# Interface mutations in a minibinder against an Xcc1710-like domain-containing protein

The target was an Xcc1710-like domain-containing protein.

Target sequence: MKMHQALGQGKNLFTGYGEGHVLINAERHDGNLIVTPDSVQPWGVADFSSLAESHFNMLLDLQPELVLFGSGASLRFFHPRLMAALVNAGIGVDVMDTQAACRTFNILMAEDRRVVAAILAI

Starting binder sequence: MPTPEEAKRLIREIKRILPKYEPLYEGNIDRWLDILENGNSRAEYERAVREIVDLYRVAKEYEADQ

Computed backbone of the complex, before any changes:
Amino acid sequence: MKMHQALGQGKNLFTGYGEGHVLINAERHDGNLIVTPDSVQPWGVADFSSLAESHFNMLLDLQPELVLFGSGASLRFFHPRLMAALVNAGIGVDVMDTQAACRTFNILMAEDRRVVAAILAI
Amino acid sequence: MPTPEEAKRLIREIKRILPKYEPLYEGNIDRWLDILENGNSRAEYERAVREIVDLYRVAKEYEADQ
Repeated sequence: MKMHQALGQGKNLFTGYGEGHVLINAERHDGNLIVTPDSVQPWGVADFSSLAESHFNMLLDLQPELVLFGSGASLRFFHPRLMAALVNAGIGVDVMDTQAACRTFNILMAEDRRVVAAILAI
Repeated sequence: MPTPEEAKRLIREIKRILPKYEPLYEGNIDRWLDILENGNSRAEYERAVREIVDLYRVAKEYEADQ
């Protein structure tokens, strides 16, 4: 599915997704990613089973209002201890599949929220 | 495979075990309940049940660690 918004807003938006990748502002990005309103970087996690507290704790440094976790092609749940630091800091964490995370990110960007998407590739 | 009533019981157990971690599941509660009560697709029902059971398993692992 491709999603479009006019360029010139200066912020990241998902414009598509497929197996192993997403499109952000029409550019292809492979692998597992951390996407903020103004940056895209590798997440440094190998796969869902390799998720650890450190992968979530690093998100604190991005000062998010909300974290969207994209679990890949299907909805999957990690052990709650992994997000304990975010919860203790009062940061909301929403768990969904990656396709839903892309759509939700774009909605929240239209509302001018500091959202961080931490997504596993489809 | 759980009946709708059994699956709803699992949702209640998840909420009892993980009250501090509502973000893990709160975004899916309404969708799950709608599918269990009103779903017309066997595939959609089975997917919802697998998701509920998966989170229930995670909740039980968390409970065992306390």

All structures and mutation effects here came from a prediction model's assessment of the interface, and none was measured.

## Variant 1: E51V

Glu51, in the binder's third helix, rested against target Leu75. With valine in its place, predicted binding was greatly reduced, and the model could not place the binder reliably. Valine is short, branches close to the backbone and forms helices poorly, so it may have failed to reach Leu75 or disturbed the helix.

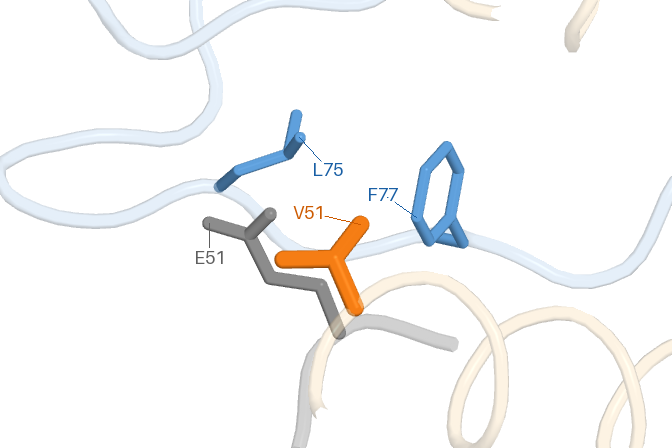
E51V beside target Leu75 and Phe77, with the old side chain gray, the new one orange and target residues blue. These views use one predicted model apiece and draw its polar contacts as dashes; only those that persist from model to model count as bonds in the text.

## Variant 2: V58F

Phenylalanine replaced binder Val58, a helix 3 residue touching target Phe77 and Pro80. The variant came out far behind the starting design in the prediction. No dependable complex emerged, plausibly because an aromatic ring was too large for the space that valine had filled.

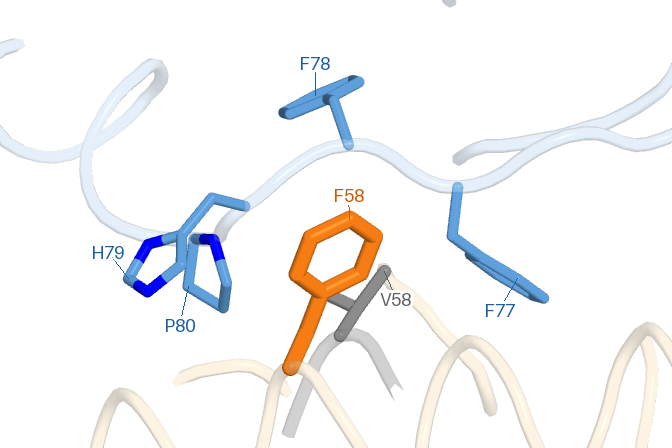
V58F with target Phe77, Phe78, His79 and Pro80.

## Variant 3: L18K+P23D+L55V

Binder Leu18, in a loop, lay against target Pro80, and Leu55 in helix 3 met target Phe77. Pro23 in helix 2 only grazed target Met83 and the Val93 to Val95 strand. The combination was computed to be highly unfavorable, leaving the binding position uncertain. Putting a charge at one hydrophobic contact and shortening another could each have hurt, but the mutations were not tested separately.

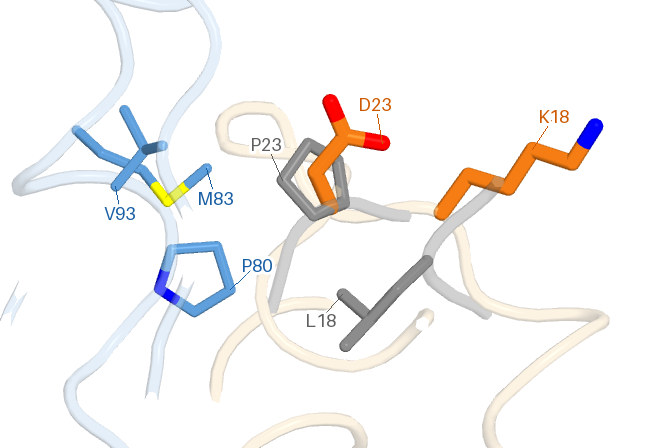
P23D and L18K, overlaid on the earlier pose, near target Pro80, Met83 and Val93.

## Variant 4: L24M+V49I+E61Q

Leu24 in binder helix 2 contacted target Phe78, Pro80 and Met83. In helix 3, Val49 had no consistent target contact and Glu61 brushed target His79. Predicted binding was improved, and this variant became the current lead.

Met24 kept Met83, reached target Val93 and Val95, and formed a backbone-to-backbone hydrogen bond with Val95. Binder Tyr25 and Asp54 gained packing against target Phe77, as did Val58 against Phe78, while binder Tyr21 lost Met83. Closer engagement of the target strand may explain the gain, though no single mutation can be credited.

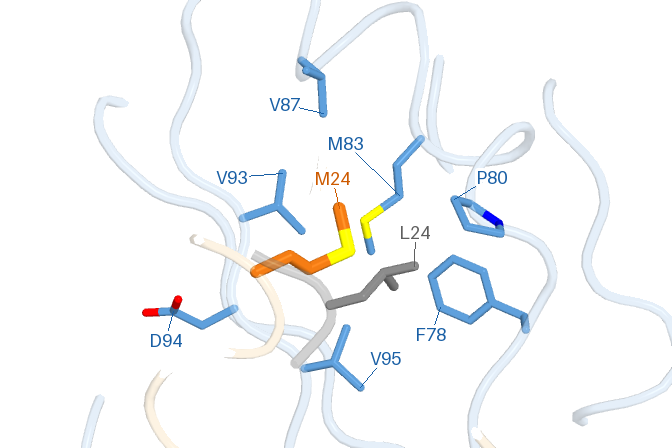
L24M among target Phe78, Pro80, Met83, Val93 and Val95.

## Variant 5: P4A

Alanine replaced Pro4 in binder helix 1, a position with no regular target contact. The result was superior by the score and was carried forward as the current lead.

Ala4 also stayed off the interface. Elsewhere, binder Tyr21, Pro23 and Met24 picked up target Met83, Gly92 and Phe77, respectively. Met24 stopped packing against target Val93, and binder Tyr25 and Asp54 stopped packing against Phe77. These distant exchanges do not clearly explain the gain, although alanine may have steadied helix 1.

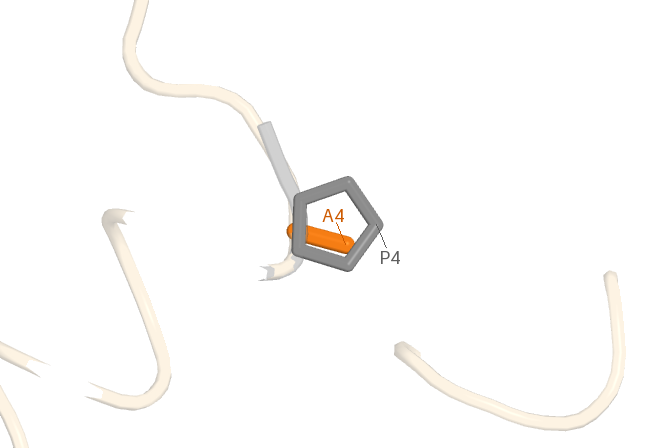
P4A, with no target residue near enough to draw.

## Variant 6: A43G

Binder Ala43 sat in helix 3 without a lasting target contact. The glycine variant was expected to be a weaker binder than the current lead. Gly43 gained no contacts, so any explanation is indirect: glycine's flexibility may have loosened a helix that carried much of the interface.

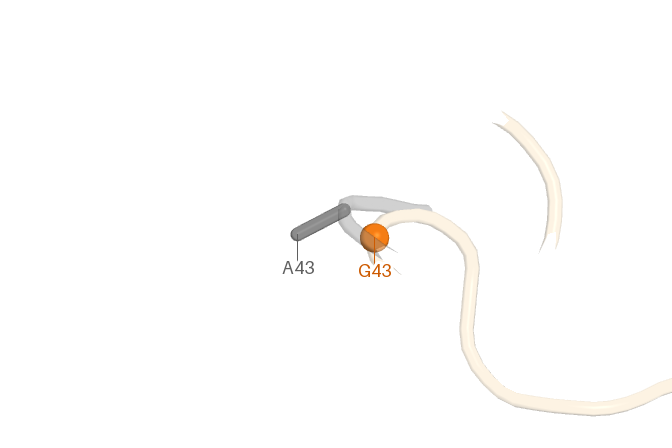
A43G, with no target residue in drawing range.

## Variant 7: K15E+M24K+R47K

In the current lead, binder Met24 touched target Phe77, Pro80, Met83 and Val95, and its backbone hydrogen bond now went to Val93. Binder Lys15 (helix 1) and Arg47 (helix 3) had no stable target partners. The triple mutation was far inferior by the score and gave no reliable docking arrangement. A lysine charge in the hydrophobic patch is the likeliest cause, though the other mutations may have contributed.

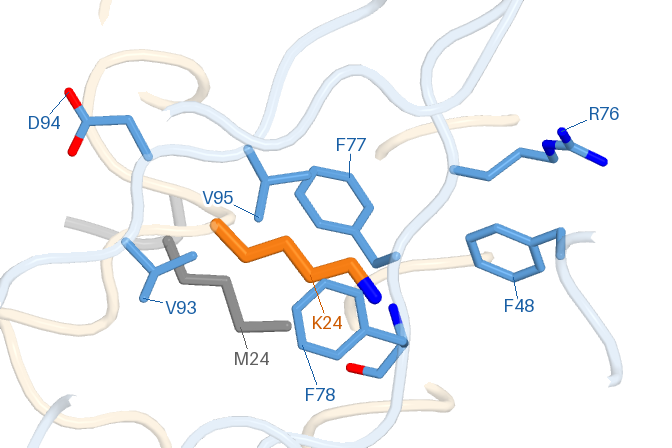
M24K, superimposed on the earlier pose, near target Phe77, Phe78, Val93 and Val95.

## Variant 8: Y21V+P23Y

Both mutations fell in binder helix 2, where Tyr21 covered target Pro80, Met83 and Val87, and Pro23 met target Gly92. Predicted binding was sharply reduced.

Val21 held none of the tyrosine's contacts, and Tyr23 only skimmed target Gly92 and Val93. Binder Met24 lost its backbone bond and its packing with target Phe77 and Val95. New contacts from binder Lys20 to Val87 and Tyr25 to Phe77 did not compensate. Losing the broad ring at position 21 probably mattered, but its effect was not isolated.

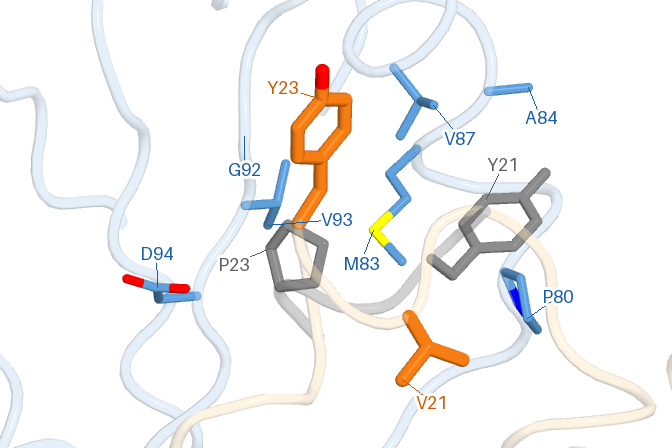
Y21V and P23Y with target Pro80, Met83, Val87, Gly92 and Val93.

## Variant 9: E51L+D54V

Along binder helix 3, Glu51 leaned on target Leu75 and Asp54 hydrogen-bonded to the backbone of target Phe77. Making both hydrophobic was computed to be very unfavorable. The binder shifted on the target, and neither new residue kept a consistent contact. Valine's side chain cannot reproduce the aspartate's hydrogen bond, which may have helped position this version of the binder.

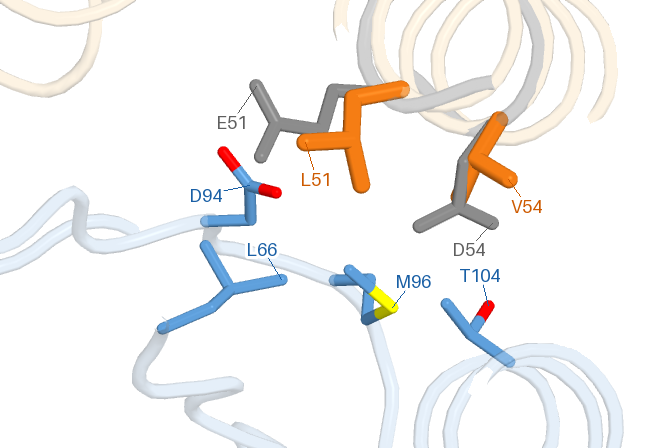
E51L and D54V, with the old binder overlaid on the new pose, near target Leu66, Asp94, Met96 and Thr104.

## Variant 10: K8L+L10M+R42Q

Binder Lys8 and Leu10 in helix 1 and Arg42 in helix 3 all lay outside the interface. Predicted binding was essentially unchanged, and the current lead was retained. The replacements did not engage the target either, consistent with these positions having little role in recognition.

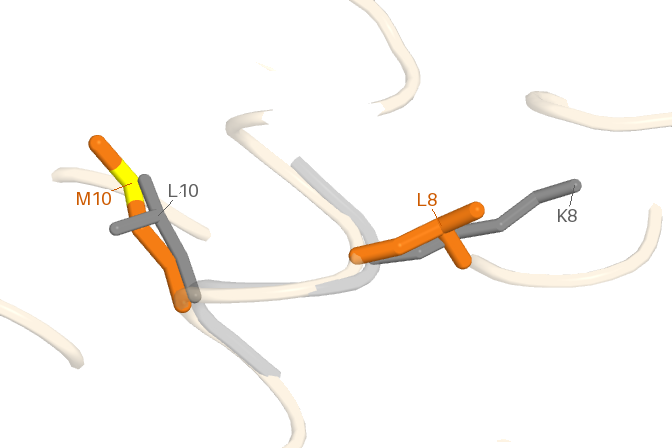
K8L and L10M, with no target residue close enough to show.

## Variant 11: N28L+Y62V

Asn28 in binder helix 2 hydrogen-bonded to the backbone of target Val95, while Tyr62 in helix 3 lay against target His79 and Pro80. In the prediction, this pair finished far behind the current lead.

Leu28 traded the hydrogen bond for packing with target Leu75 and Phe77, and Val62 still touched His79 and Pro80. Binder Met24, Tyr25 and Asp54 gained packing contacts, while Leu18, Tyr21 and Pro23 lost some. The missing bond to the strand, the smaller side chain at position 62, or both could account for the drop.

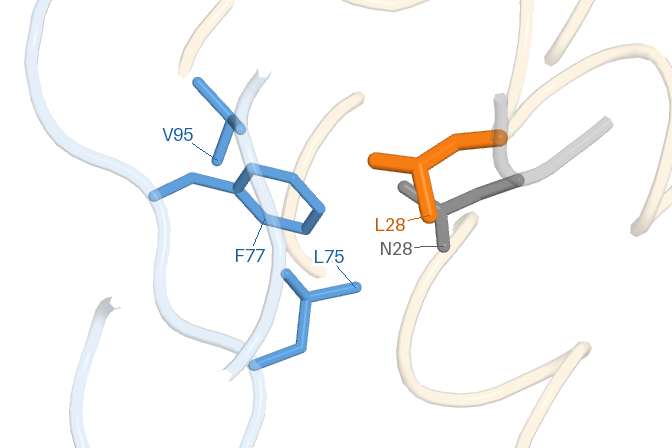
N28L with target Leu75, Phe77 and Val95.

## Variant 12: K8L+K15E+Q61E

Binder Lys8 and Lys15 in helix 1 had no persistent target contacts, and Gln61 in helix 3 sat at the fringe of target His79. The variant was expected to be a much weaker binder.

Contacts at the mutated positions stayed as they were, but binder Tyr21, Pro23 and Met24 lost target Met83, Gly92 and Phe77, respectively. Local packing offers no clear cause. All three mutations made the binder more negative, so an electrostatic effect is possible.

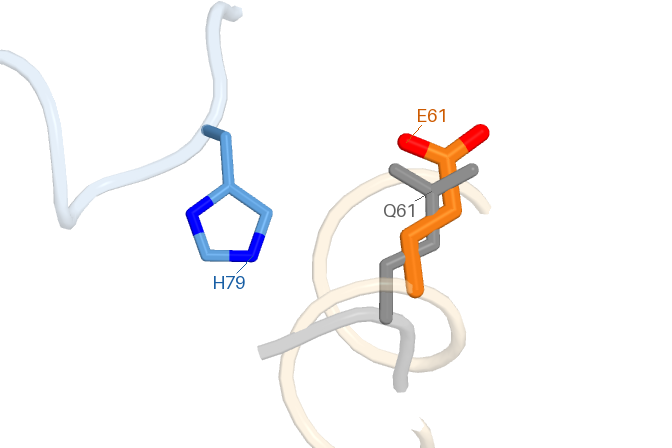
Q61E next to target His79.

## Variant 13: Q61N

This mutation shortened binder Gln61, which only lightly touched target His79, while preserving its amide. It proved inferior by the score.

Asn61 remained marginal to His79. In binder helix 2, Lys20 gained target Val87 and Asn88, and Met24 gained Val93, but the contacts lost in variant 12 disappeared again. Asparagine forms helices less readily than glutamine, which may have mattered more than any direct contact.

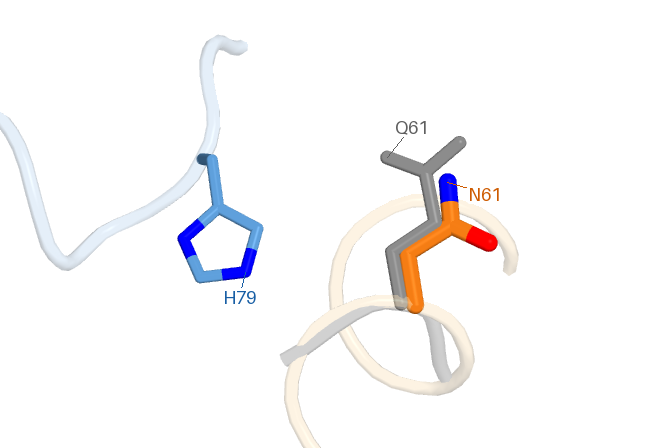
Q61N alongside target His79.

## Variant 14: Y62M

Methionine replaced binder Tyr62, the helix 3 residue resting on target His79 and Pro80. Predicted binding was reduced by a large margin. Met62 reached the same partners, so simply touching them was not enough. Together with the valine in variant 11, this suggests that the site prefers a flat, rigid aromatic side chain against the histidine and proline rings.

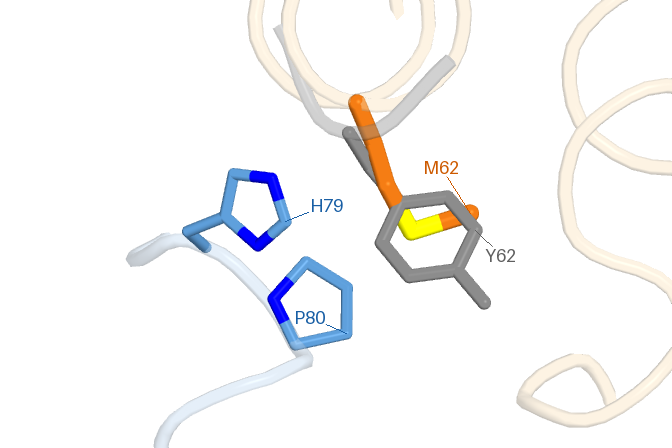
Y62M against target His79 and Pro80.

## Variant 15: M24A+E51W

Binder Met24 in helix 2 contacted target Phe77, Pro80, Met83 and Val95, with a backbone bond to Val93. Binder Glu51 in helix 3 touched target Leu75. The double mutation came out ahead in the prediction and became the current lead.

Ala24 kept Met83 and moved its backbone bond to Val95, while Trp51 packed against Leu75. Binder Lys20 gained target Val87 and a hydrogen bond to Asn88, and binder Tyr21 added target Ala84. The Pro23 contact with Gly92 and the Asp54 hydrogen bond were lost. Alanine may have let helix 2 settle differently, and tryptophan may have covered Leu75 better, but neither was tested alone.

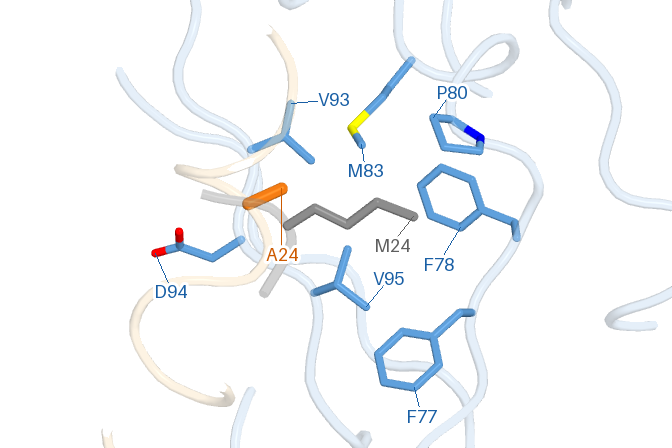
M24A with target Phe77, Pro80, Met83, Val93 and Val95.

## Variant 16: D54Y+L55M+Y62Q

In binder helix 3, Asp54 and Leu55 both pressed against target Phe77, and Tyr62 covered target His79 and Pro80. Changing all three was computed to be strongly unfavorable, and the model found no trustworthy placement. Removing the ring at position 62 fits the earlier losses there, and a bulky Tyr54 may also have crowded Phe77.

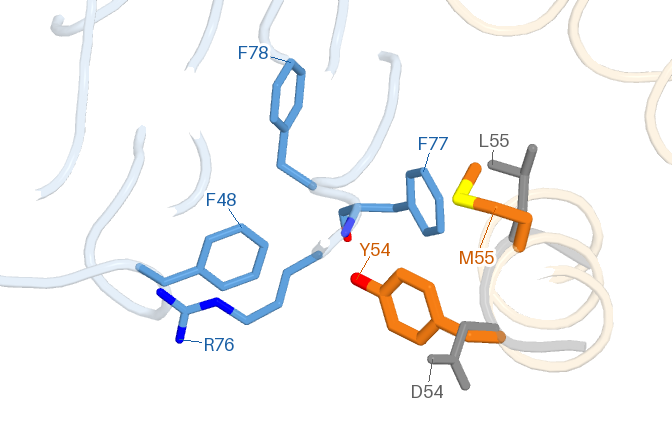
D54Y and L55M, overlaid on the earlier pose, near target Phe48, Arg76, Phe77 and Phe78.

## The resulting design: P4A+L24A+V49I+E51W+E61Q

Variant 15 was the best overall, with a confidently modelled interface and predicted binding far better than that of the starting design.

Final binder sequence: MPTAEEAKRLIREIKRILPKYEPAYEGNIDRWLDILENGNSRAEYERAIRWIVDLYRVAKQYEADQ

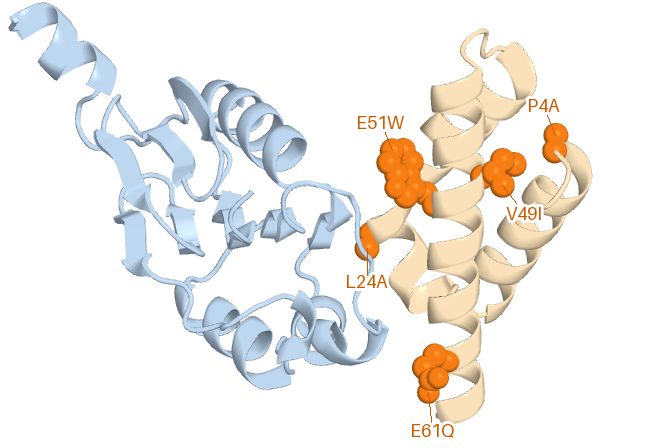
The final complex, with the target pale blue, the binder pale orange and side chains that differ from the start as orange spheres.

## What this target wants from a binder

The predictions favored covering the target's hydrophobic surface at Leu75, Phe77, Pro80, Met83 and Val87. Binder Tyr21 spanned target Pro80, Met83, Ala84 and Val87, while binder Tyr25, Trp32, Asp54, Leu55 and Val58 surrounded Phe77, and Leu18 met Pro80. Single mutations supported a compact side chain at position 58 and an aromatic ring at 62. A small Ala24 and a large Trp51 were favored as a pair.

Polar contacts bordered this patch. Binder Asn28 and the Ala24 backbone hydrogen-bonded to the backbone of target Val95, Lys20 bonded to target Asn88, and Asp65 made a hydrogen bond to target His79 and a salt bridge to Arg81.

The predictions disfavored valine at binder position 51, phenylalanine at 58, methionine at 62, and weaker helix formers at 43 and 61. Less directly, combined mutations argued against lysine at 18 or 24, shrinking Tyr21, making Asn28 or Asp54 hydrophobic, and adding net negative charge.